# Tuning a nanobody against an archaeal L7Ae-family protein

The starting design is a nanobody (VHH) that rests all three of its binding loops, CDR1 to CDR3, on an archaeal ribosomal protein L7Ae/L30e/S12e/Gadd45 domain-containing protein. All structures and binding outcomes here are computational estimates, and none has been measured.

Target sequence: MTLKDLVEAKKANKISYGINVVLKLAKKKKLGKNSRVFVCRDTREETLKELETAGVEFEVLKNKKDISRELELDFDSEVFLIN

Starting design: QVQLQESGGGLVQAGGSLRLSCAASGSDLIPYAMGWYRQAPGKEREFVAAIILFEGPNYADSVKGRFTISRDNAKNTVYLQMNSLKPEDTAVYYCAVTLRYGGGPDYWGQGTQVTVSS

In silico complex, binder last:
């Protein structure tokens, strides 16, 4: 169900990747109730701490490589945003 | 939606042991926390134990050293091993799942009765 949402968001060009885009939006108070932030099970502790310090809520996906495979990405990301 | 299936409750003599299980299904997210709460008649529901994805197990003071929480990642199942049970542990035990860091429990089980006789 959630993976289907990510696949649909990618097709709609609505996924942003990486912690920097999330932190920028959080700083500007533009992460609304409809925004969904995801991390992976193997996201680094430093990245998780940055999200926690910024007050960002997040849901947890499986490992980065599995998500890259499912979304057909040629890179790995630790943080995903659907805004 | 997440569905929770609890099992393992029952009647046991004081000093005995029980093992509770709670299986979560219906989501491809990894729960941020899985755990147990309990409610005795006429009392408020209280925290017992949870396993938090990036932090590990946490316990209420009243059960620490007697109860052990563990998780089978392959089955999205959490277990509560309850040893050295006391009559005060008598309650309905509820499984709880939190999907999102920063939120509270999102889903609750139906409850399983644990009764500890003197």
């Amino acid at each position: 169900m959630t993976l289907k949402d990510l696949v649909e968001a990618k097709k709609a060009n609505k996924i942003s990747y990486g912690i920097n885009v999330v932190l920028k939006l959080a700083k500007k108070k533009k992460l609304g109730k409809n925004s969904r932030v995801f991390v992976c099970r193997d996201t680094r502790e430093e990245t998780l701490k940055e999200l926690e310090t910024a007050g960002v809520e997040f849901e947890v996906l499986k490992n980065k490589k599995d998500i890259s495979r499912e979304l057909e990405l040629d890179f790995d990301s630790e943080v995903f945003l659907i805004n | 939606q997440v569905q929770l299936q609890e099992s393992g409750g029952g009647l046991v003599q004081a000093g005995g042991s029980l093992r509770l299980s709670c299986a979560a299904s219906g989501s491809d997210l990894i729960p941020y926390a899985m755990g147990w709460y309990r409610q005795a008649p006429g009392k408020e529901r209280e925290f017992v134990a949870a396993i938090i994805l990036f932090e590990g197990p946490n316990y209420a003071d009243s059960v620490k050293g007697r109860f052990t929480i563990s998780r089978d990642n392959a089955k999205n199942t959490v277990y509560l091993q309850m040893n050295s049970l006391k009559p005060e542990d008598t309650a309905v035990y509820y499984c709880a799942v939190t999907l999102r860091y920063g939120g509270g429990p999102d889903y609750w089980g139906q409850g399983t009765q644990v009764t500890v006789s003197s």

Numbering runs sequentially along each chain, without an antibody scheme. Residues belong to the binder unless introduced as the target's.

In CDR1, Asp28 hydrogen-bonds to the backbone of target Met1, Thr2 and Leu3, while Leu29 lies against target Thr2, Phe38 and Glu59. Ile30 pairs backbones with target Val60, in a strand. In CDR2, Leu53 and Phe54 gather around that same valine. In CDR3, Arg100 forms a salt bridge with target Glu57, and Tyr101 pairs backbones with target Phe58.

Each variant is made from, and compared with, the best design so far, called the template.

## 1. p.Phe54Leu/p.Tyr101Pro

Can p.Phe54Leu/p.Tyr101Pro be regarded as beneficial for engaging the target? No, it is predicted to be highly detrimental.

In the template, Phe54 touches target Leu48 and Val60, and Tyr101 touches target Glu52 and Phe58. Leucine offers less surface, and proline cannot donate a backbone hydrogen bond. Either could matter, but the variant has no reliable pose to inspect.

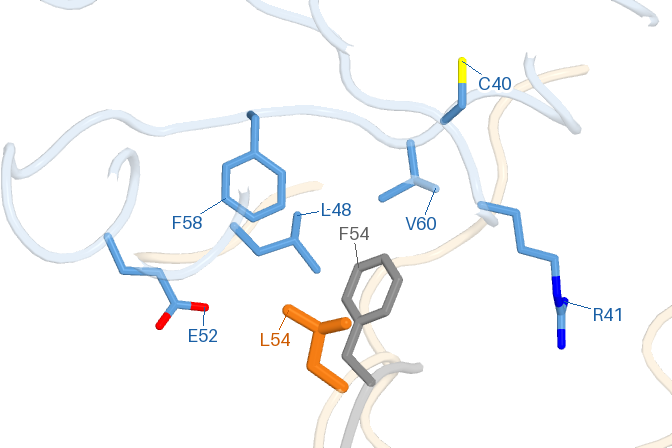
The p.Phe54Leu change is overlaid on the template's pose, old side chain gray and new orange, with target residues including Leu48 and Val60 in blue. Throughout, dashed lines are the polar contacts of just the one model drawn; the discussion ignores those that don't recur across predictions.

## 2. p.Arg100Tyr/p.Gly102Arg

Judge p.Arg100Tyr/p.Gly102Arg: does predicted binding drop? Yes, it drops steeply.

Tyrosine cannot keep Arg100's salt bridge to target Glu57. Gly102, which only grazes that glutamate, becomes bulky and less flexible. No trustworthy pose emerges, and the effects of these CDR3 changes cannot be separated.

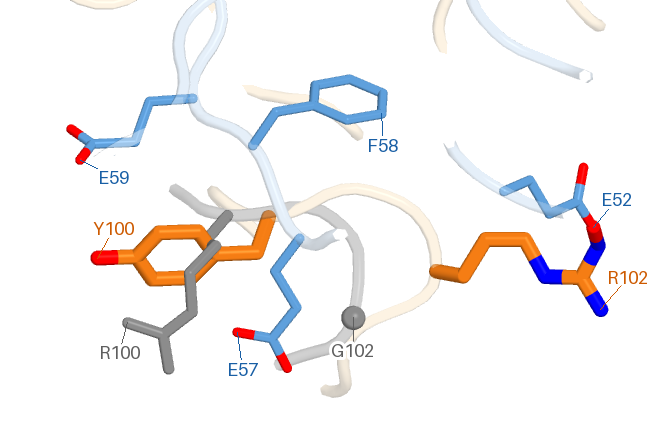
The p.Arg100Tyr/p.Gly102Arg changes appear with target Glu57, Phe58 and Glu59.

## 3. p.Leu29Phe/p.Tyr101Arg

Is binding better after p.Leu29Phe/p.Tyr101Arg, or not? It is not, and is predicted to be far worse.

The binder cannot be placed with confidence. A ring at position 29 may crowd target Thr2 and Phe38, or flexible, charged arginine may replace tyrosine poorly against target Phe58.

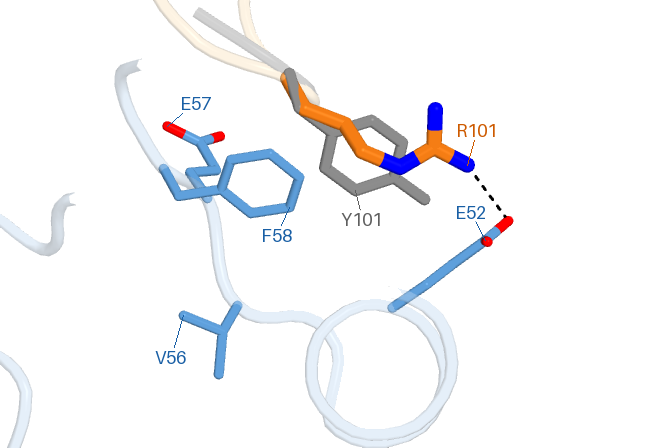
The p.Tyr101Arg change is shown with target Glu52 and Phe58.

## 4. p.Phe54Trp/p.Leu99Ile

Would p.Phe54Trp/p.Leu99Ile tighten or loosen the grip? Likely neither, according to the prediction.

Trp54 keeps phenylalanine's contacts with target Leu48 and Val60, reaches target Arg41 and Phe58, and hydrogen-bonds to that arginine's backbone. In CDR3, Ile99 settles against target Glu59, which Leu99 only brushes. The added contacts do not explain the level result, and neither change is kept here.

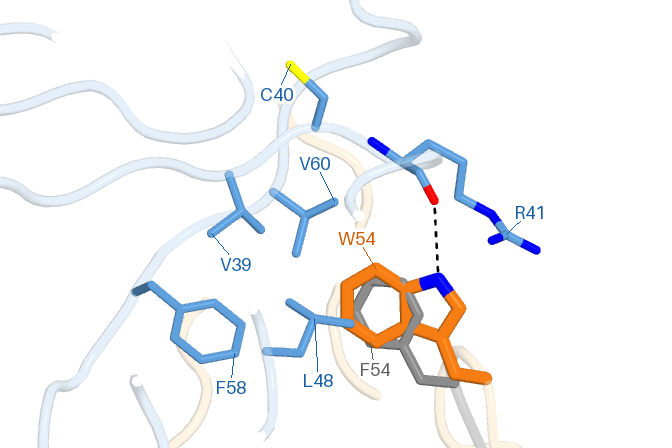
The p.Phe54Trp change is shown among target Arg41, Leu48, Phe58 and Val60.

## 5. p.Leu29Ala/p.Tyr101Val

Is p.Leu29Ala/p.Tyr101Val predicted to strengthen or weaken binding? It is predicted to weaken it greatly.

Both side chains shrink, probably giving up packing on target Phe38 and Glu59 at one site and target Glu52 and Phe58 at the other. Without a dependable pose, this remains an inference.

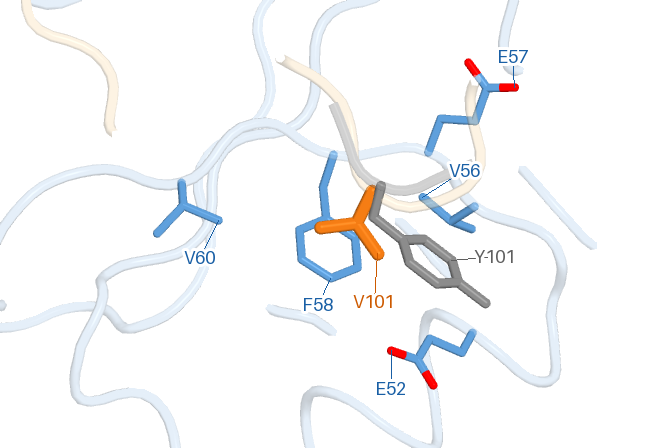
The p.Tyr101Val change appears beside target Glu52 and Phe58.

## 6. p.Phe54Gly

Can p.Phe54Gly be considered beneficial? No, it is detrimental to predicted binding.

Glycine loses the ring's packing on target Leu48 and Val60 and merely skims target Glu45 and Leu48. Elsewhere, Tyr32 gains a hydrogen bond to target Glu52 and contact with target Phe58, and Leu53 reaches target Leu48. However, Leu29 leaves target Phe38, and Ile30 leaves target Leu61. The rearrangement apparently cannot make up for the missing ring.

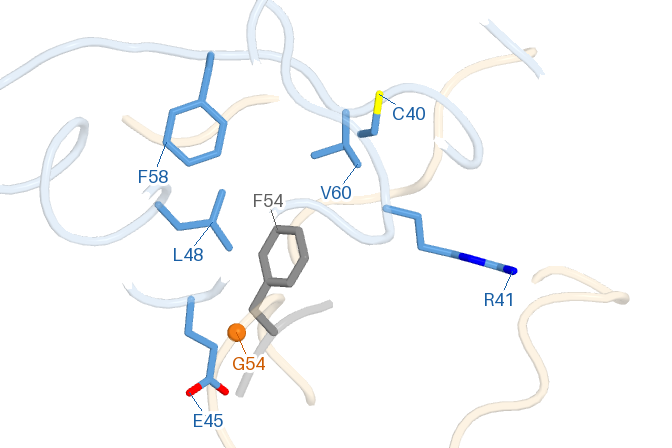
The p.Phe54Gly change is drawn with target Glu45, Leu48 and Val60.

## 7. p.Tyr32Phe

Judge p.Tyr32Phe: does binding drop? No, it is predicted to hold steady.

Tyr32 in CDR1 only grazes target Phe58 and Val60. Phe32 rests more fully against target Phe58, but the hydroxyl seems to matter little either way. The template keeps tyrosine.

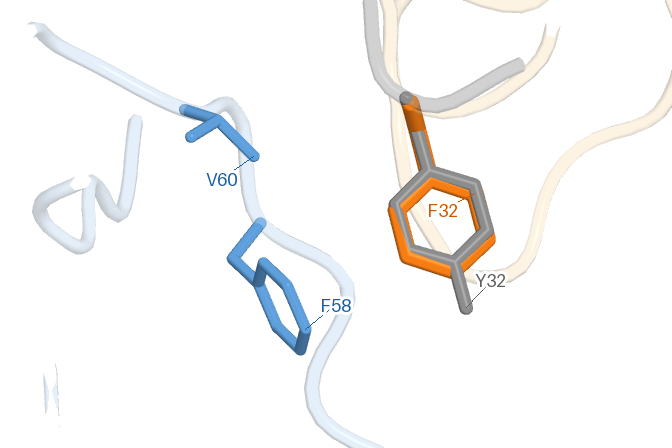
The p.Tyr32Phe change appears with target Phe58 and Val60.

## 8. p.Phe54Trp/p.Arg100Lys

Is predicted binding better after p.Phe54Trp/p.Arg100Lys, or not? Better, yes, and this variant becomes the template.

Trp54 again extends the packing to target Arg41 and Phe58, and its ring carries a hydrogen-bond donor suited to the backbone of target Arg41. Lys100 preserves arginine's salt bridge to target Glu57 and contact with target Glu59, while adding packing on target Glu57 and Phe58. Tryptophan brings no gain with a different partner in variant 4, so lysine may contribute, but neither change is tested alone.

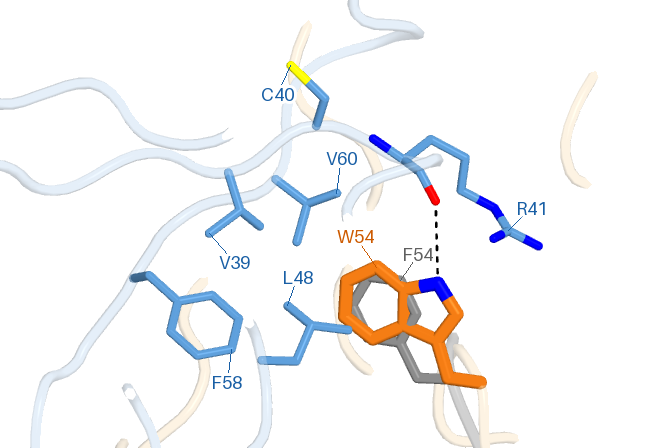
The p.Phe54Trp change is drawn with target Arg41, Leu48, Phe58 and Val60.

## 9. p.Glu55Lys

Would p.Glu55Lys tighten or loosen the grip? It is expected to tighten it, and the change joins the template.

Glu55 in CDR2 has no lasting contact with the target, whereas Lys55 forms a salt bridge with target Glu52, on a helix. Reversing the charge plausibly turns an unfavorable neighbor into an attractive one.

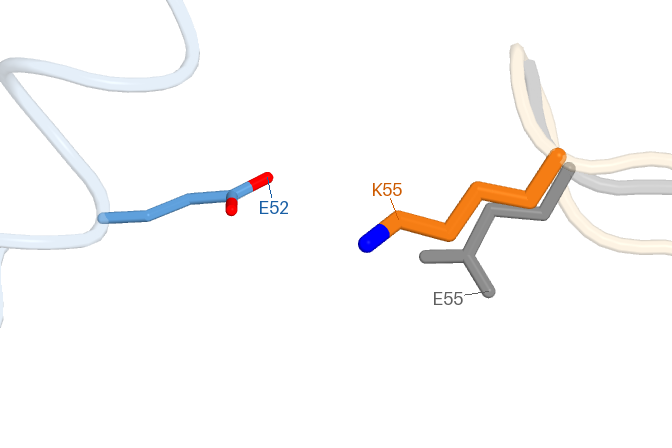
The p.Glu55Lys change is shown with target Glu52.

## 10. p.Ser27Thr/p.Lys100Thr

Is p.Ser27Thr/p.Lys100Thr predicted to strengthen or weaken binding? Neither; predicted binding stays about the same.

Position 27 in CDR1 makes no steady contact with either side chain. Thr100 still touches target Glu57 and Glu59 but gives up the salt bridge and target Phe58, while Leu29 slips off target Phe38. The charge at position 100 appears dispensable here. The template stands.

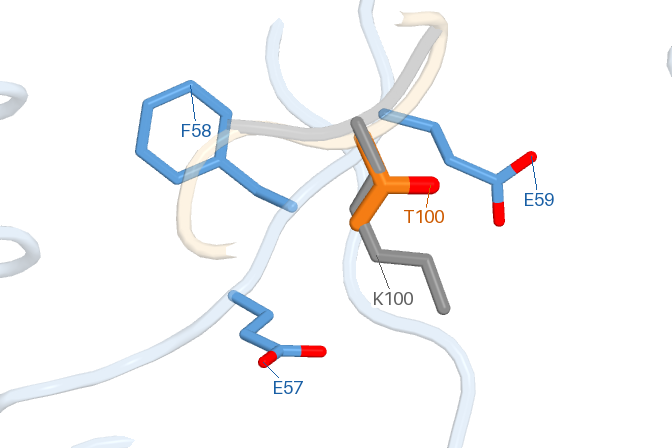
The p.Lys100Thr change appears with target Glu57, Phe58 and Glu59.

## 11. p.Asn58Lys/p.Lys100Thr

Can p.Asn58Lys/p.Lys100Thr be regarded as beneficial? No, it is predicted to be inconsequential, and it is not kept.

Binder position 58 in CDR2 finds no stable partner before or after. Thr100 retains only target Glu59, and Asp28 loses a hydrogen bond to target Thr2. Losing the salt bridge to target Glu57 again seems tolerable.

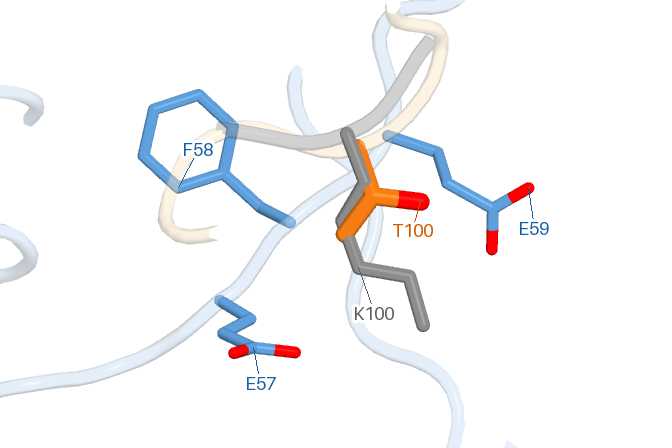
The p.Lys100Thr change is drawn beside target Glu57, Phe58 and Glu59.

## 12. p.Leu29Ile

Judge p.Leu29Ile: does computed binding drop? Yes, it drops sharply.

Ile29 keeps leucine's contact with target Thr2 but loses target Phe38 and Glu59. Asp28 also loses a hydrogen bond to target Thr2, and Lys100 loses its packing and salt bridge with target Glu57. Isoleucine matches leucine in size but branches nearer the backbone, so shape is the likely cause.

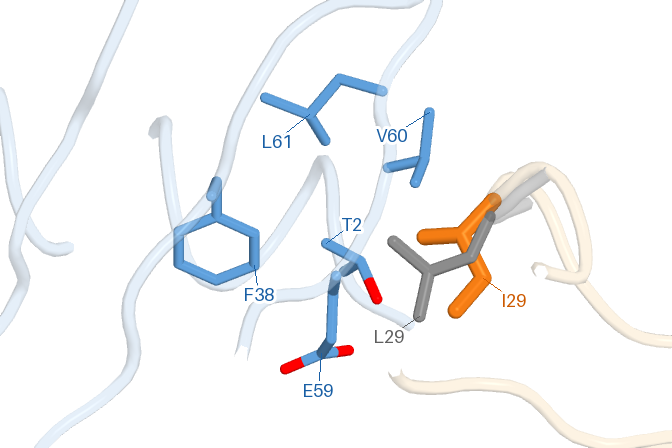
The p.Leu29Ile change is shown with target Thr2, Phe38 and Glu59.

## 13. p.Leu53Pro

Is binding better after p.Leu53Pro, or not? It is not; modelled binding is much worse.

Leu53 lies against target Arg41 and Val60. Proline has less reach and constrains the backbone, so it may both lose that packing and distort CDR2. There is no reliable pose to confirm either.

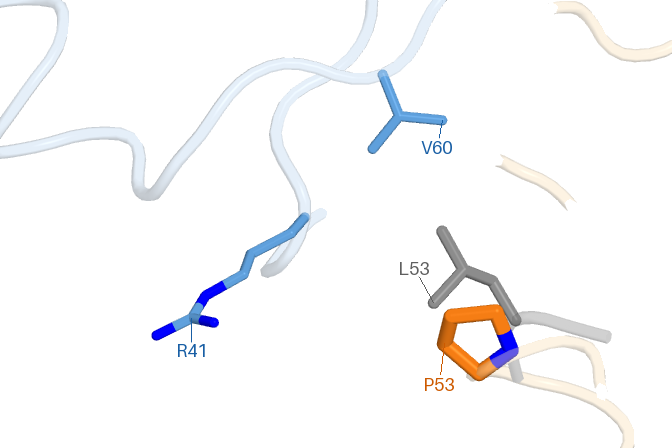
The p.Leu53Pro change appears with target Arg41 and Val60.

## 14. p.Ile30Leu

Would p.Ile30Leu tighten or loosen the grip? It is predicted to loosen it.

Leu30 retains the backbone hydrogen bond with target Val60 and the packing on target Arg41 and Val60. It loses target Leu61, and Lys100 loses target Phe58. Moving the branch outward may change how the binder sits along the strand.

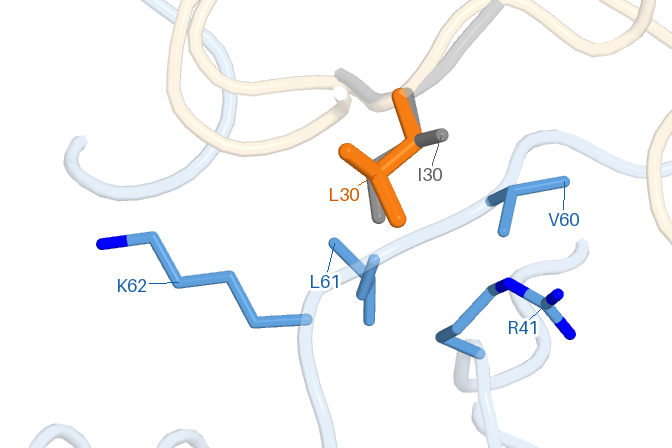
The p.Ile30Leu change is drawn with target Arg41, Val60 and Leu61.

## 15. p.Ile30Val

Is p.Ile30Val predicted to strengthen or weaken binding? Neither; the prediction is about level, and Ile30 stays.

Val30 keeps the backbone bond and packing with target Val60 but loses target Arg41 and Leu61. Losing target Leu61 is therefore unlikely to explain variant 14 by itself. The early branch that valine shares with isoleucine, which favors an extended backbone, may matter more.

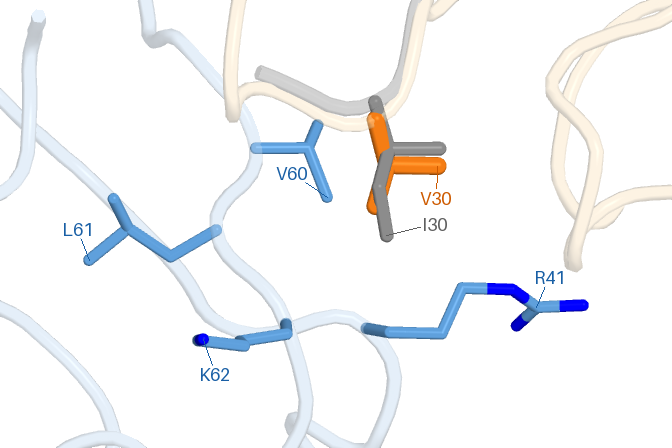
The p.Ile30Val change is shown with target Arg41, Val60 and Leu61.

## 16. p.Leu29Phe/p.Tyr101Asp

Can p.Leu29Phe/p.Tyr101Asp be counted as beneficial? No, it is predicted to be severely detrimental.

No convincing pose is found. Phenylalanine may fit poorly in leucine's place beside target Phe38, while aspartate removes a ring and could repel target Glu52. Either change or both may be responsible.

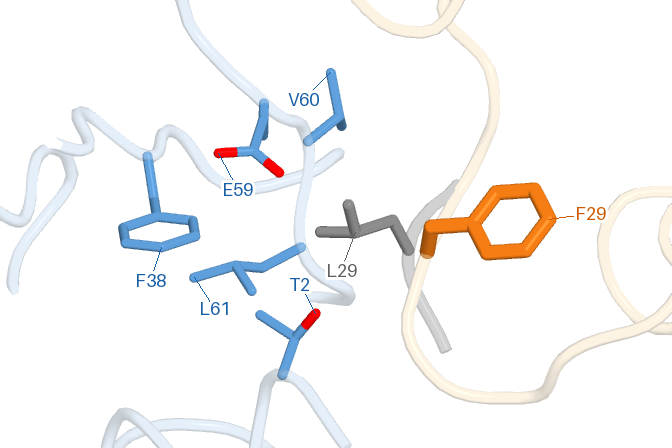
The p.Leu29Phe change is overlaid on the template's pose, with target Thr2, Phe38 and Glu59.

## 17. p.Leu53Asp

Judge p.Leu53Asp: does predicted binding drop? Yes, by a wide margin.

Aspartate might seem a natural partner for target Arg41, but Leu53 offers nonpolar packing to both that arginine and target Val60. A short, charged side chain is probably costly to bury there, though the pose is too uncertain to show it.

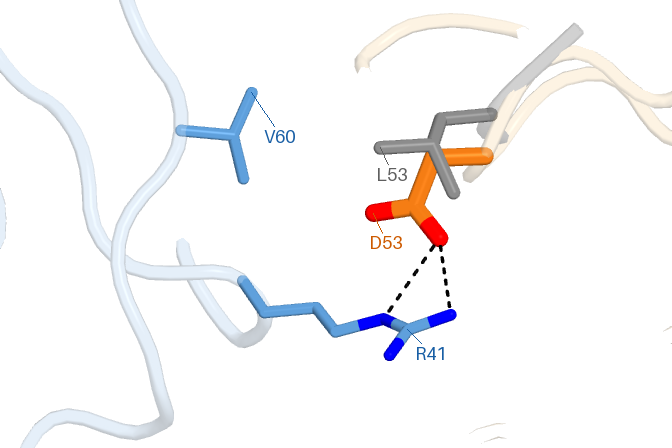
The p.Leu53Asp change appears beside target Arg41 and Val60.

## The resulting design

The best design overall is variant 9, carrying p.Phe54Trp/p.Glu55Lys/p.Arg100Lys. It is predicted to bind better than the starting design, with moderate confidence in the modelled interface.

Final sequence: QVQLQESGGGLVQAGGSLRLSCAASGSDLIPYAMGWYRQAPGKEREFVAAIILWKGPNYADSVKGRFTISRDNAKNTVYLQMNSLKPEDTAVYYCAVTLKYGGGPDYWGQGTQVTVSS

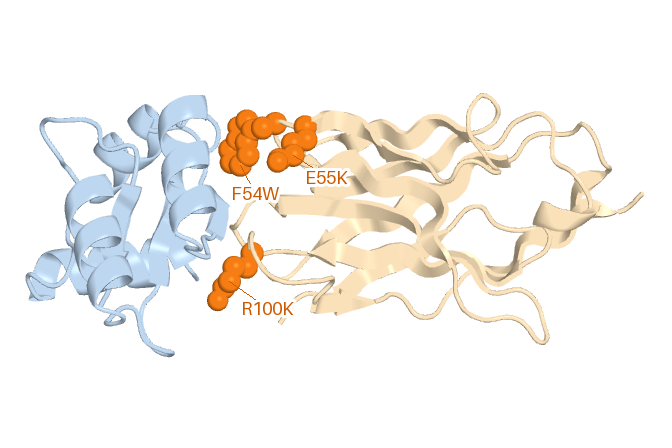
The whole complex shows the target in pale blue and the binder in pale orange, with the p.Phe54Trp/p.Glu55Lys/p.Arg100Lys side chains as orange spheres.

## What this target wants from a binder

The predictions favor a binder that pairs backbones with target Phe58 and Val60, surrounds them with well-fitted nonpolar side chains, and offers a positive charge to target Glu52.

In CDR1, they favor leucine at 29 and an early-branching residue, isoleucine or valine, at 30. Asp28 holds the target's N-terminus, although it is never varied.

In CDR2, they favor leucine at 53, an aromatic ring at 54 and lysine at 55, the only improvement traced to a single change.

In CDR3, they favor lysine at 100 in combination with Trp54, although threonine appears tolerated. Tyr101 is worth keeping, with the caveat that its replacements all come with a second change.

The predictions argue against proline or aspartate at 53, glycine at 54, and treating leucine and isoleucine as interchangeable at 29 or 30.